# Tuning a minibinder against HxlR

The target is the bacterial HTH-type transcriptional activator HxlR.

Target sequence: MKQKIPPACPMDSILRLLMGPWTTYILWVLSDGGPQRFGALKRAVPGISTRVLTERLRMLQAAGVIWRDQTQTIPPAVTYGLTERGDDLRQVLESLGEVAQRWQSEGAFETVDVAAE

Starting binder: QNLSKEEILELLSRLRRLAEEGKLSPELLAKAMIAVGNLAIKESDPQIHQVIDKFMEALGEDADFPVPEPLSEEEIQRRLAEVEREVEEVEAAQ

Predicted complex (target, then binder):
């Protein structure tokens, strides 16, 4: 008998938000550097395409994690920054970083595999 | 009139060249960014995305690519055609 995939829960929802290949890196750049222009984000996240960055920013905005401001100039300038909700993720990412650093110093990443999840 | 995949690729390449030459006025750049940004959202073709990324590289440190409001495919095509006509005007003035 195969076990059914459980329904989405709040933890699954936030993990799906965070676990994309570039999403946590984008959030880290915004957390560390404050509000950023689109081009600055693209330069700060190595290898990200325009399409992927656009999709991630739209997803994060829809989740209320970032805000978007567009000027009325020609050409318009567009800036992204963390909302209050997005700032909550800064502390989560900092805690995760502390664990990651500790695990690295213990050599844990040489033995970690998918089965331990 | 709708641009084909080949015409879109050619337009993006022309935009890239004009950007490298410093010949995109602020007004034409704004129109191109709206059209190309909406194209990037709606288009699935990897070849078009590669050329979009090359255009963004050519814009360099001043790249400021708006996340546009969703436009219909018809409106995207109208804007691409307008950009193409203005690119032709710039090229003809050379």
């Amino acid at each position: 008998m195969k076990q059914k995939i459980p329904p989405a829960c709040p933890m699954d929802s936030i993990l799906r938000l965070l676990m994309g290949p570039w999403t946590t890196y984008i959030l880290w750049v915004l957390s560390d550097g404050g509000p950023q222009r689109f081009g600055a984000l693209k330069r700060a996240v190595p290898g990200i395409s325009t399409r992927v960055l656009t999709e991630r920013l739209r997803m994060l905005q829809a989740a209320g994690v970032i805000w978007r401001d567009q000027t009325q100039t020609i050409p318009p300038a567009v800036t992204y920054g963390l909302t209050e909700r997005g700032d909550d993720l800064r502390q989560v990412l900092e805690s995760l970083g502390e664990v990651a650093q500790r695990w690295q110093s213990e050599g844990a990443f040489e033995t970690v595999d998918v089965a331990a999840e | 009139q709708n641009l084909s995949k080949e015409e879109i690729l050619e337009l993006l390449s022309r935009l890239r060249r004009l950007a490298e030459e410093g010949k995109l006025s602020p007004e034409l750049l704004a129109k191109a960014m709206i059209a190309v940004g909406n194209l990037a959202i709606k288009e699935s073709d990897p070849q078009i995305h590669q050329v979009i990324d090359k255009f963004m590289e050519a814009l360099g440190e001043d790249a400021d690519f708006p996340v546009p409001e969703p436009l219909s495919e018809e409106e995207i095509q109208r804007r691409l055609a307008e950009v193409e006509r203005e690119v032709e005007e710039v090229e003809a003035a050379q």

All structures here are predicted, and every outcome is computed from them rather than measured.

## 1. P26A+F65Y

Problem: How does the starting binder respond to P26A+F65Y?

Solution: The mutant is predicted to be harmful. Binder P26, in helix 2, rests against target I74, and loop residue F65 against target F38 and T50. Alanine only grazes target I74 and P75, and tyrosine only grazes V78, so either loss of packing could matter. The starting design remains the running best.

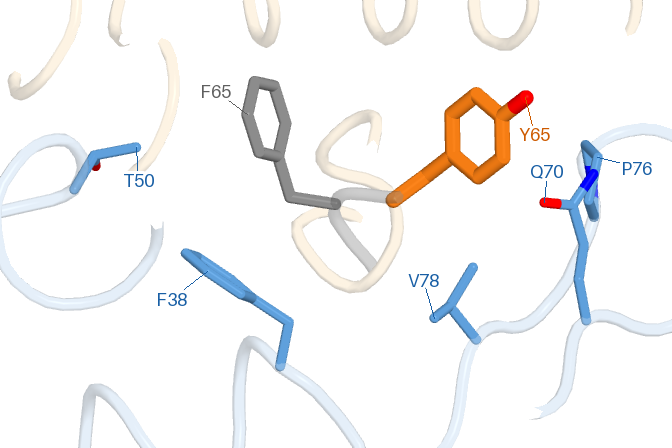
Binder F65Y, with the old side chain gray, the new one orange, and target residues including F38, T50 and V78 blue. Only one of the repeated predictions is pictured each time, with dashes for its possible hydrogen bonds; some don't hold up in repeat predictions, and the text doesn't count them.

## 2. I41W+H49S

Problem: What follows from I41W+H49S, in helices 2 and 3?

Solution: This pair is predicted to be harmful. Tryptophan keeps the isoleucine's contact with target T54 but trades R58 for E55. The short serine loses the histidine's packing against target R51, and binder M56 loses target T50. Neither substitution can be blamed alone.

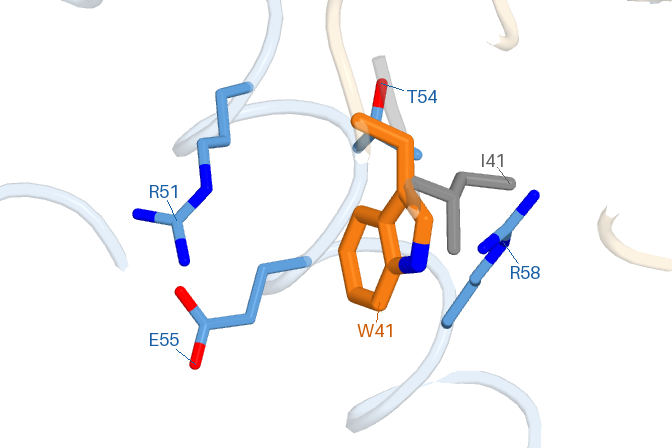
Binder I41W beside target R51, T54, E55 and R58.

## 3. D53H+D64R

Problem: What happens when D53H+D64R replaces two aspartates?

Solution: The change is predicted to be very harmful. Binder D53, in helix 3, hydrogen-bonds to both the backbone and side chain of target T50, while loop residue D64 forms a salt bridge with target R37. The mutant cannot be placed reliably, so lost hydrogen bonds and repulsion between arginines are only inferences.

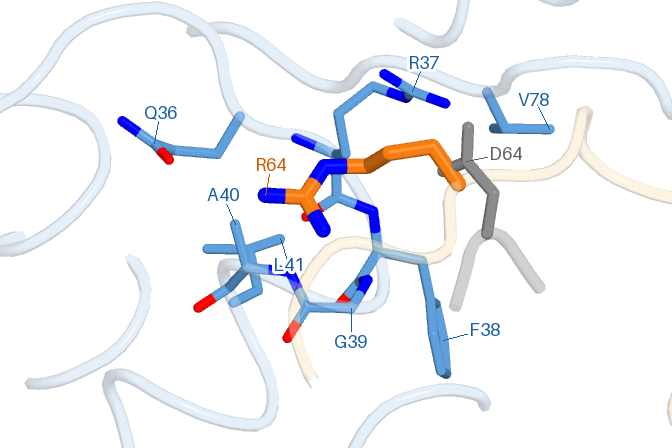
Binder D64R, overlaid on the earlier design's pose, near target R37, F38 and V78.

## 4. P26L+I52Y

Problem: How do the larger side chains of P26L+I52Y fare?

Solution: Together they are predicted to be very harmful. In the running best, P26 meets target I74, and I52 in helix 3 meets target T50. Tyrosine may be too bulky there, but the mutant's position is too uncertain to tell.

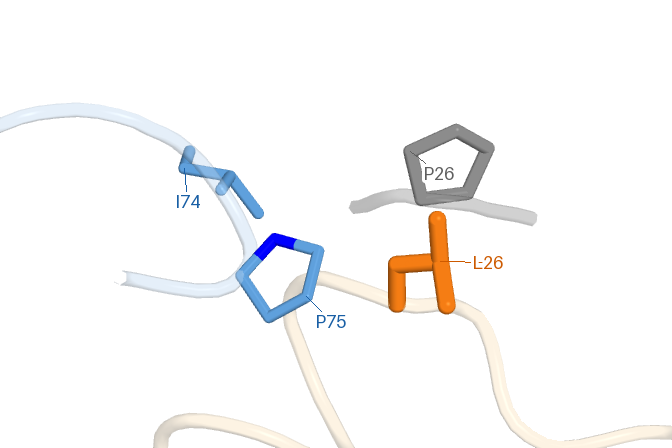
Binder P26L beside target I74 and P75.

## 5. A30W+A63Y

Problem: What if two alanines become aromatic, in A30W+A63Y?

Solution: The predicted effect is harmful. Binder A30, in helix 2, lies against target P75, and loop residue A63 shares a backbone-to-backbone hydrogen bond with target G39. Large rings might obstruct these close approaches, though no dependable model of the complex emerges.

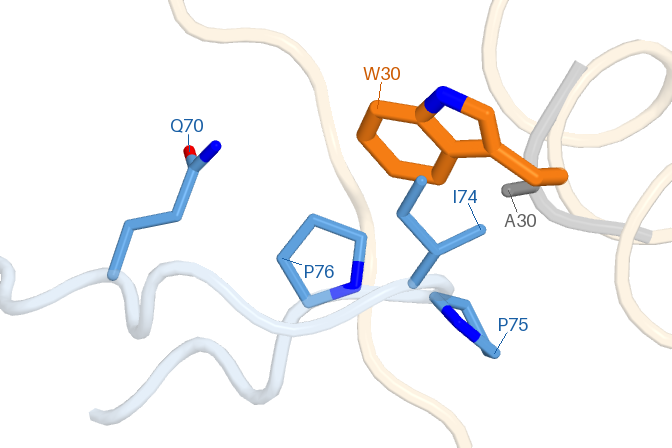
Binder A30W near target Q70, I74, P75 and P76.

## 6. G60P+A63E

Problem: What does G60P+A63E do in the loop after helix 3?

Solution: It is predicted to be harmful. Binder G60 only brushes target R43, but proline restricts a backbone that glycine leaves flexible. That, or the new glutamate, could disturb the bond from binder position 63 to target G39. The mutant's own contacts are unresolved.

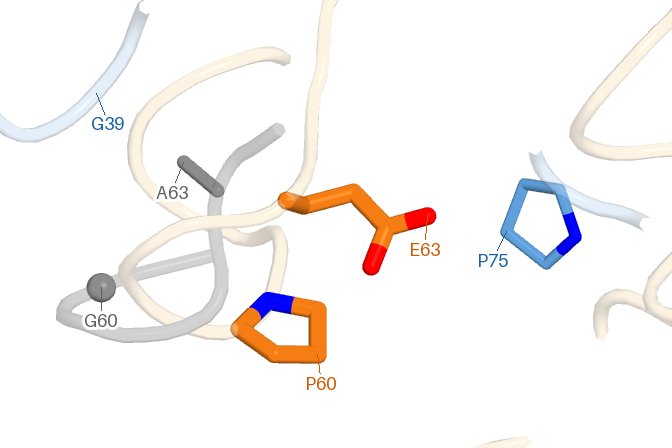
Binder G60P+A63E with target G39 and P75.

## 7. D53G+E61F

Problem: Where does D53G+E61F leave the design?

Solution: This mutant is predicted to be very harmful, and it has no trustworthy placement. Glycine cannot supply the side-chain hydrogen bonds from binder D53 to target T50. Loop residue E61 only skims target R43, making D53G the likelier cause, although it is not isolated.

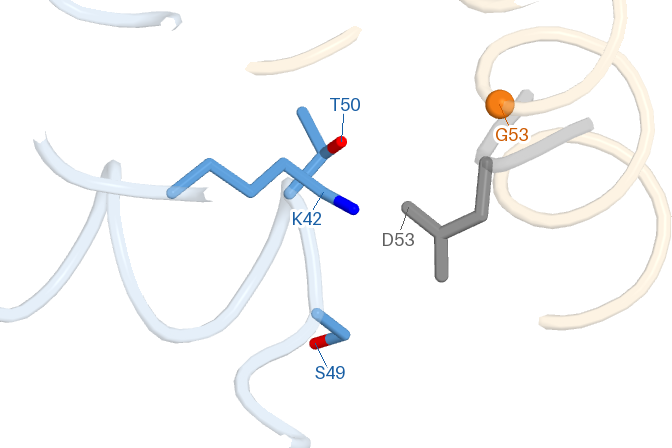
Binder D53G beside target K42, S49 and T50.

## 8. L29M+I41H

Problem: How does helix 2 take L29M+I41H?

Solution: The substitutions are predicted to be harmful. Binder L29 normally meets target P75, while I41 lies against target T54 and R58. Flexible methionine and polar histidine may fit less snugly than these branched side chains, but the model is too uncertain to show it.

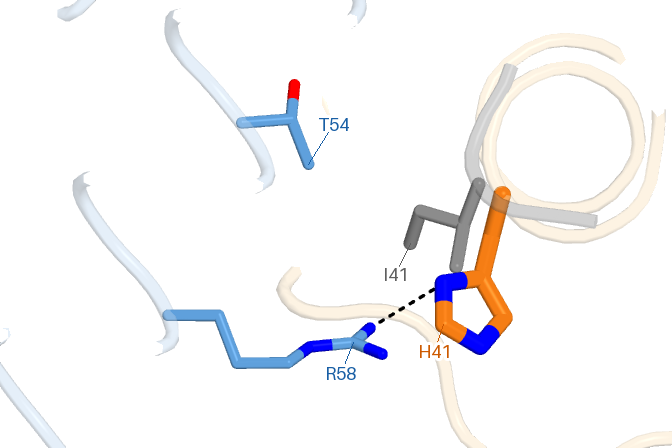
Binder I41H with target T54 and R58.

## 9. R16Y+H49E

Problem: What is the effect of R16Y+H49E?

Solution: The pair is predicted to be harmless, about level with the running best, and is not kept. Binder position 16, in helix 1, has no lasting target contact either way. E49 preserves the histidine's packing against target R51 and adds a salt bridge to it. The contacts do not explain why no gain follows.

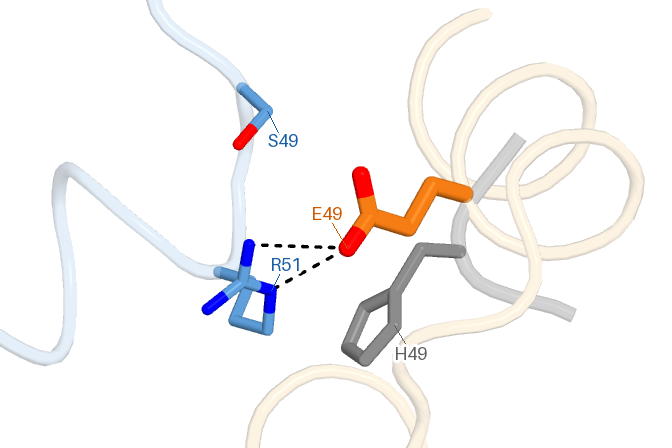
Binder H49E beside target S49 and R51.

## 10. I41Q+D53H

Problem: What comes of I41Q+D53H?

Solution: A very harmful effect is predicted. Glutamine puts a polar group where binder I41 meets target T54 and R58, and histidine removes the carboxylate that bonds to target T50. No reliable arrangement emerges, but D53H also appears in mutant 3, which casts suspicion on it.

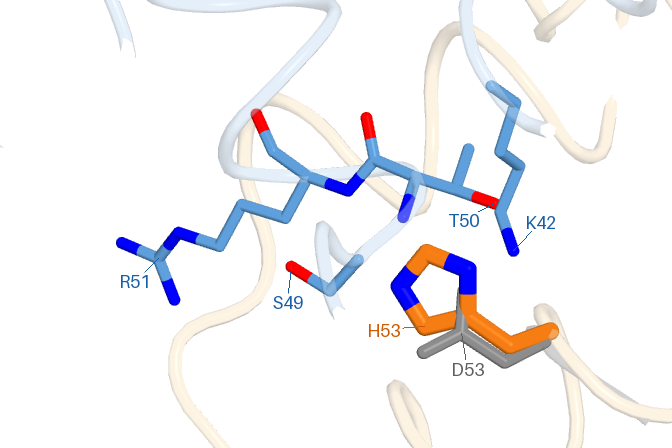
Binder D53H, overlaid on the earlier design's pose, near target K42, S49, T50 and R51.

## 11. P26A+M56N

Problem: How does P26A+M56N compare with the running best?

Solution: It is predicted to be very harmful. Binder M56, in helix 3, nestles against target F38 and T50, which a shorter, polar asparagine probably covers poorly. P26A may also loosen the contact with target I74, as in mutant 1, though the new geometry is uncertain.

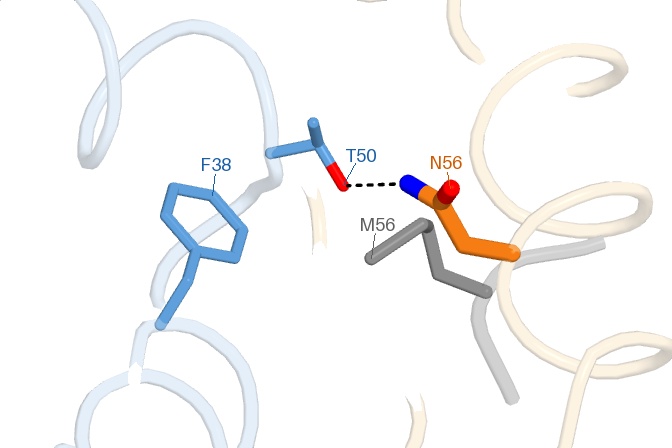
Binder M56N beside target F38 and T50.

## 12. M56R+F65D

Problem: What happens when M56R+F65D introduces two charges?

Solution: The combination is predicted to be very harmful. Both original binder residues press against target F38 and T50. Burying charges beside that nonpolar ring would be costly, a plausible explanation in the absence of a credible bound structure.

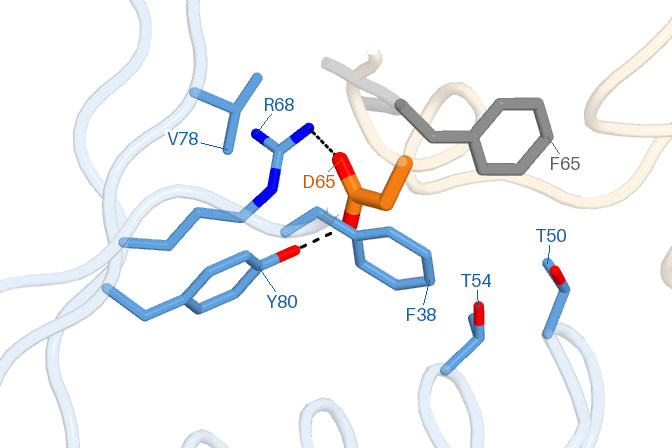
Binder F65D among target residues including F38, T50 and R68.

## 13. I41D+V67I

Problem: What does I41D+V67I do to the interface?

Solution: This mutant is predicted to be harmful. Binder D41 forms a salt bridge with target R58 but gives up the isoleucine's packing on T54 and R58. In the loop, I67 settles against target R68 and Y80, whereas valine only grazes R58 and R68. The new contacts may not repay the packing lost at position 41.

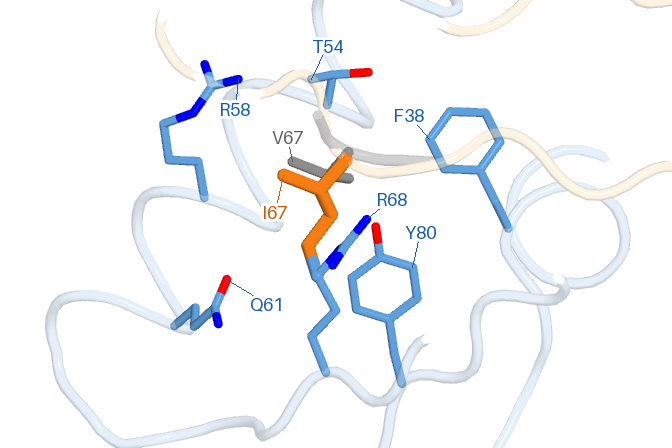
Binder V67I with target residues including R58, R68 and Y80.

## 14. A30L+F65I

Problem: How do the aliphatic substitutions A30L+F65I fare?

Solution: They are predicted to be harmless, and the running best stands. Binder L30 keeps the alanine's contact with target P75 and also reaches P76. I65 loses target T50 but retains F38 and makes a backbone hydrogen bond to target R68. An aromatic ring seems dispensable here.

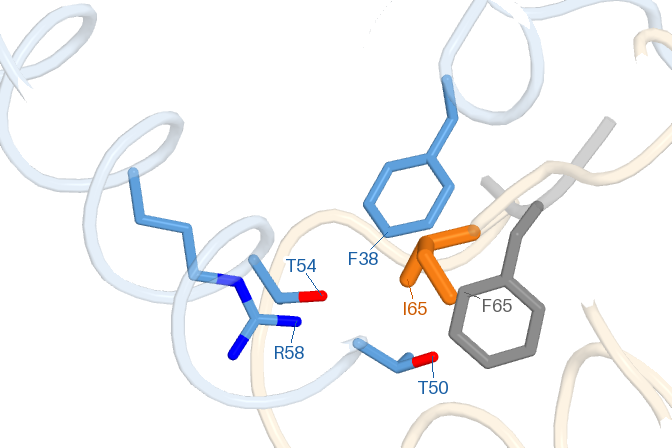
Binder F65I near target F38, T50, T54 and R58.

## 15. E27Y+F65L

Problem: What about E27Y+F65L?

Solution: The predicted effect is harmless, with no gain to carry forward. In helix 2, Y27 leans on target I74, which glutamate hardly reaches. Binder L65 behaves like isoleucine, keeping target F38 and bonding through its backbone to target R68. Binder D62 gains a salt bridge with target R37, yet these additions leave the outcome about level.

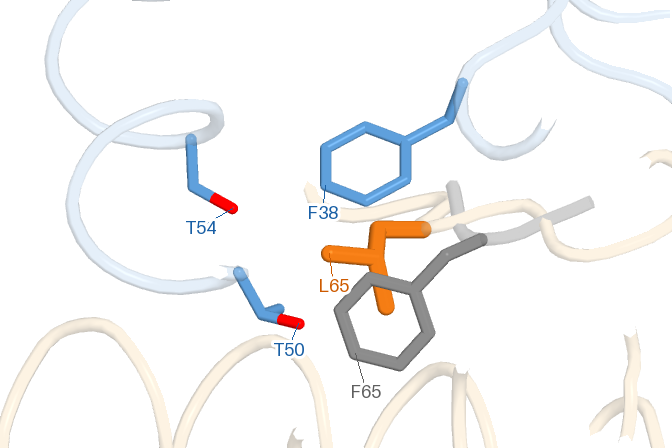
Binder F65L beside target F38, T50 and T54.

## 16. S44E+D53Y

Problem: How does the binder respond to S44E+D53Y?

Solution: The mutant is predicted to be very harmful. Loop residue S44 makes only glancing contact with target R51, whereas binder D53 fits against target S49 and bonds to T50. A bulky tyrosine probably cannot reproduce that arrangement, though the mutant's placement is unreliable.

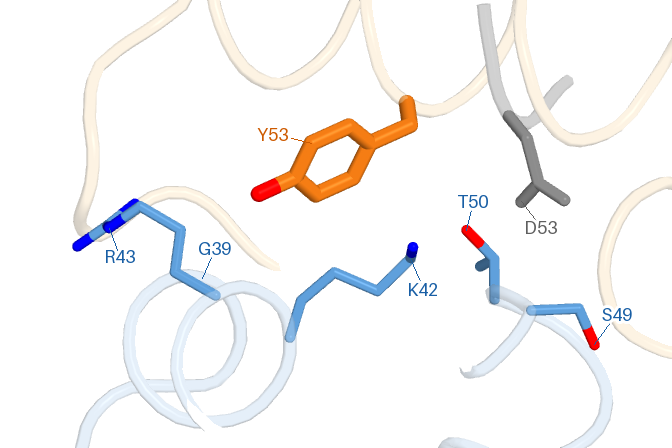
Binder D53Y among target residues including K42, S49 and T50.

## 17. L12I+P68Q

Problem: What results from L12I+P68Q?

Solution: The pair is predicted to be very helpful and becomes the running best. Binder position 12, in helix 1, makes no stable target contact before or after. Loop residue P68 only skims target R58 and R68, but Q68 hydrogen-bonds to both, reaching R58 through its backbone, and also packs against R68.

Elsewhere, binder M33 gains contact with target P75, and binder D62 gains a salt bridge and a backbone hydrogen bond to target R37. Glutamine offers a polar amide and a freer backbone, which may let the loop settle, although a contribution from L12I cannot be excluded.

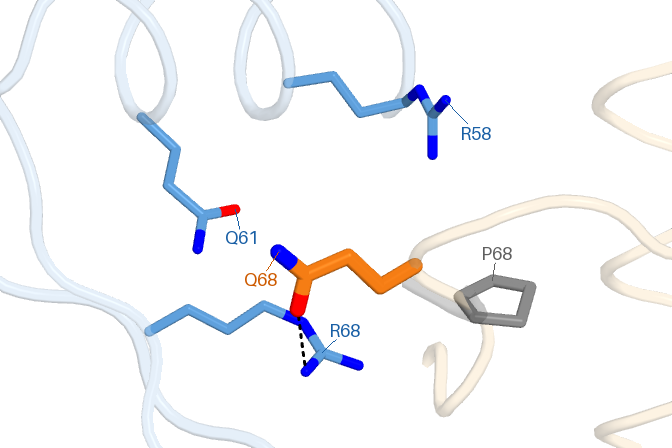
Binder P68Q beside target R58, Q61 and R68.

## 18. F65I+E69Q

Problem: With L12I+P68Q in place, what does F65I+E69Q do?

Solution: It is predicted to be helpful, and both substitutions are kept. Binder I65 sheds the phenylalanine's contacts with target T50 and T54 while preserving the F38 packing and the backbone bond to target R68. Loop residue E69 brushes target R58, whereas Q69 has no steady partner, and binder I41 regains packing against R58. These contacts do not clearly explain the gain, and neither substitution is tested alone.

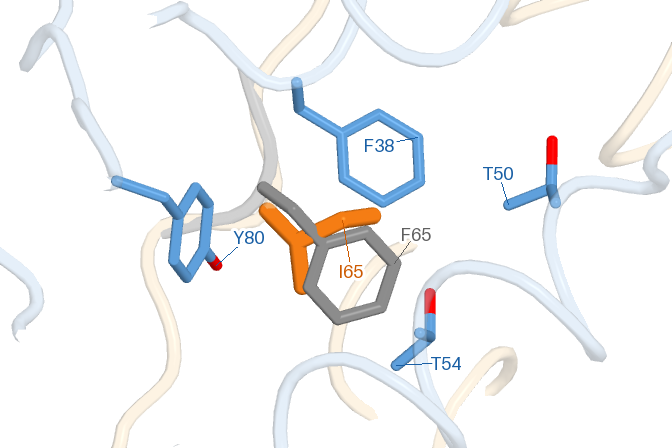
Binder F65I near target F38, T50, T54 and Y80.

## What HxlR wants from a binder

The best design overall carries L12I+F65I+P68Q+E69Q and is predicted to be far better than the start, with a confidently modelled interface.

Final binder: QNLSKEEILELISRLRRLAEEGKLSPELLAKAMIAVGNLAIKESDPQIHQVIDKFMEALGEDADIPVQQPLSEEEIQRRLAEVEREVEEVEAAQ

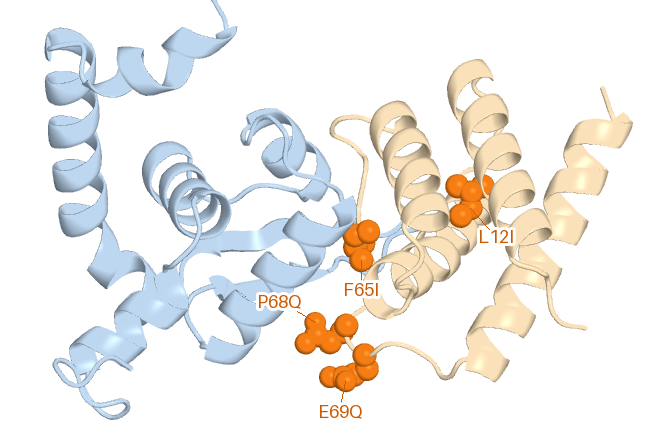
The final complex, with the target pale blue, the binder pale orange and the side chains of L12I+F65I+P68Q+E69Q as orange spheres.

The predictions favor aspartate at binder position 53, hydrogen-bonded to target T50 and, in the final design, paired with target K42. Every mutant replacing it fares far worse, though each carries a second substitution. They also favor nonpolar packing: M56 and isoleucine, leucine or phenylalanine at 65 against target F38, I52 against target T50, I41 against target R58, and P26, L29 and A30 along target I74 and P75.

In the binder's loop, the favored design has acidic E61 facing target R43, acidic D62 and D64 facing target R37, the backbone of A63 bonded to target G39, and glutamine at 68 engaging target R58 and R68.

Judging from paired substitutions, the predictions discourage polar or charged residues at binder positions 41, 56 and 65, large aromatics at 30, 41, 52 and 63, and charge reversal at 64. An extra salt bridge does not guarantee better predicted binding.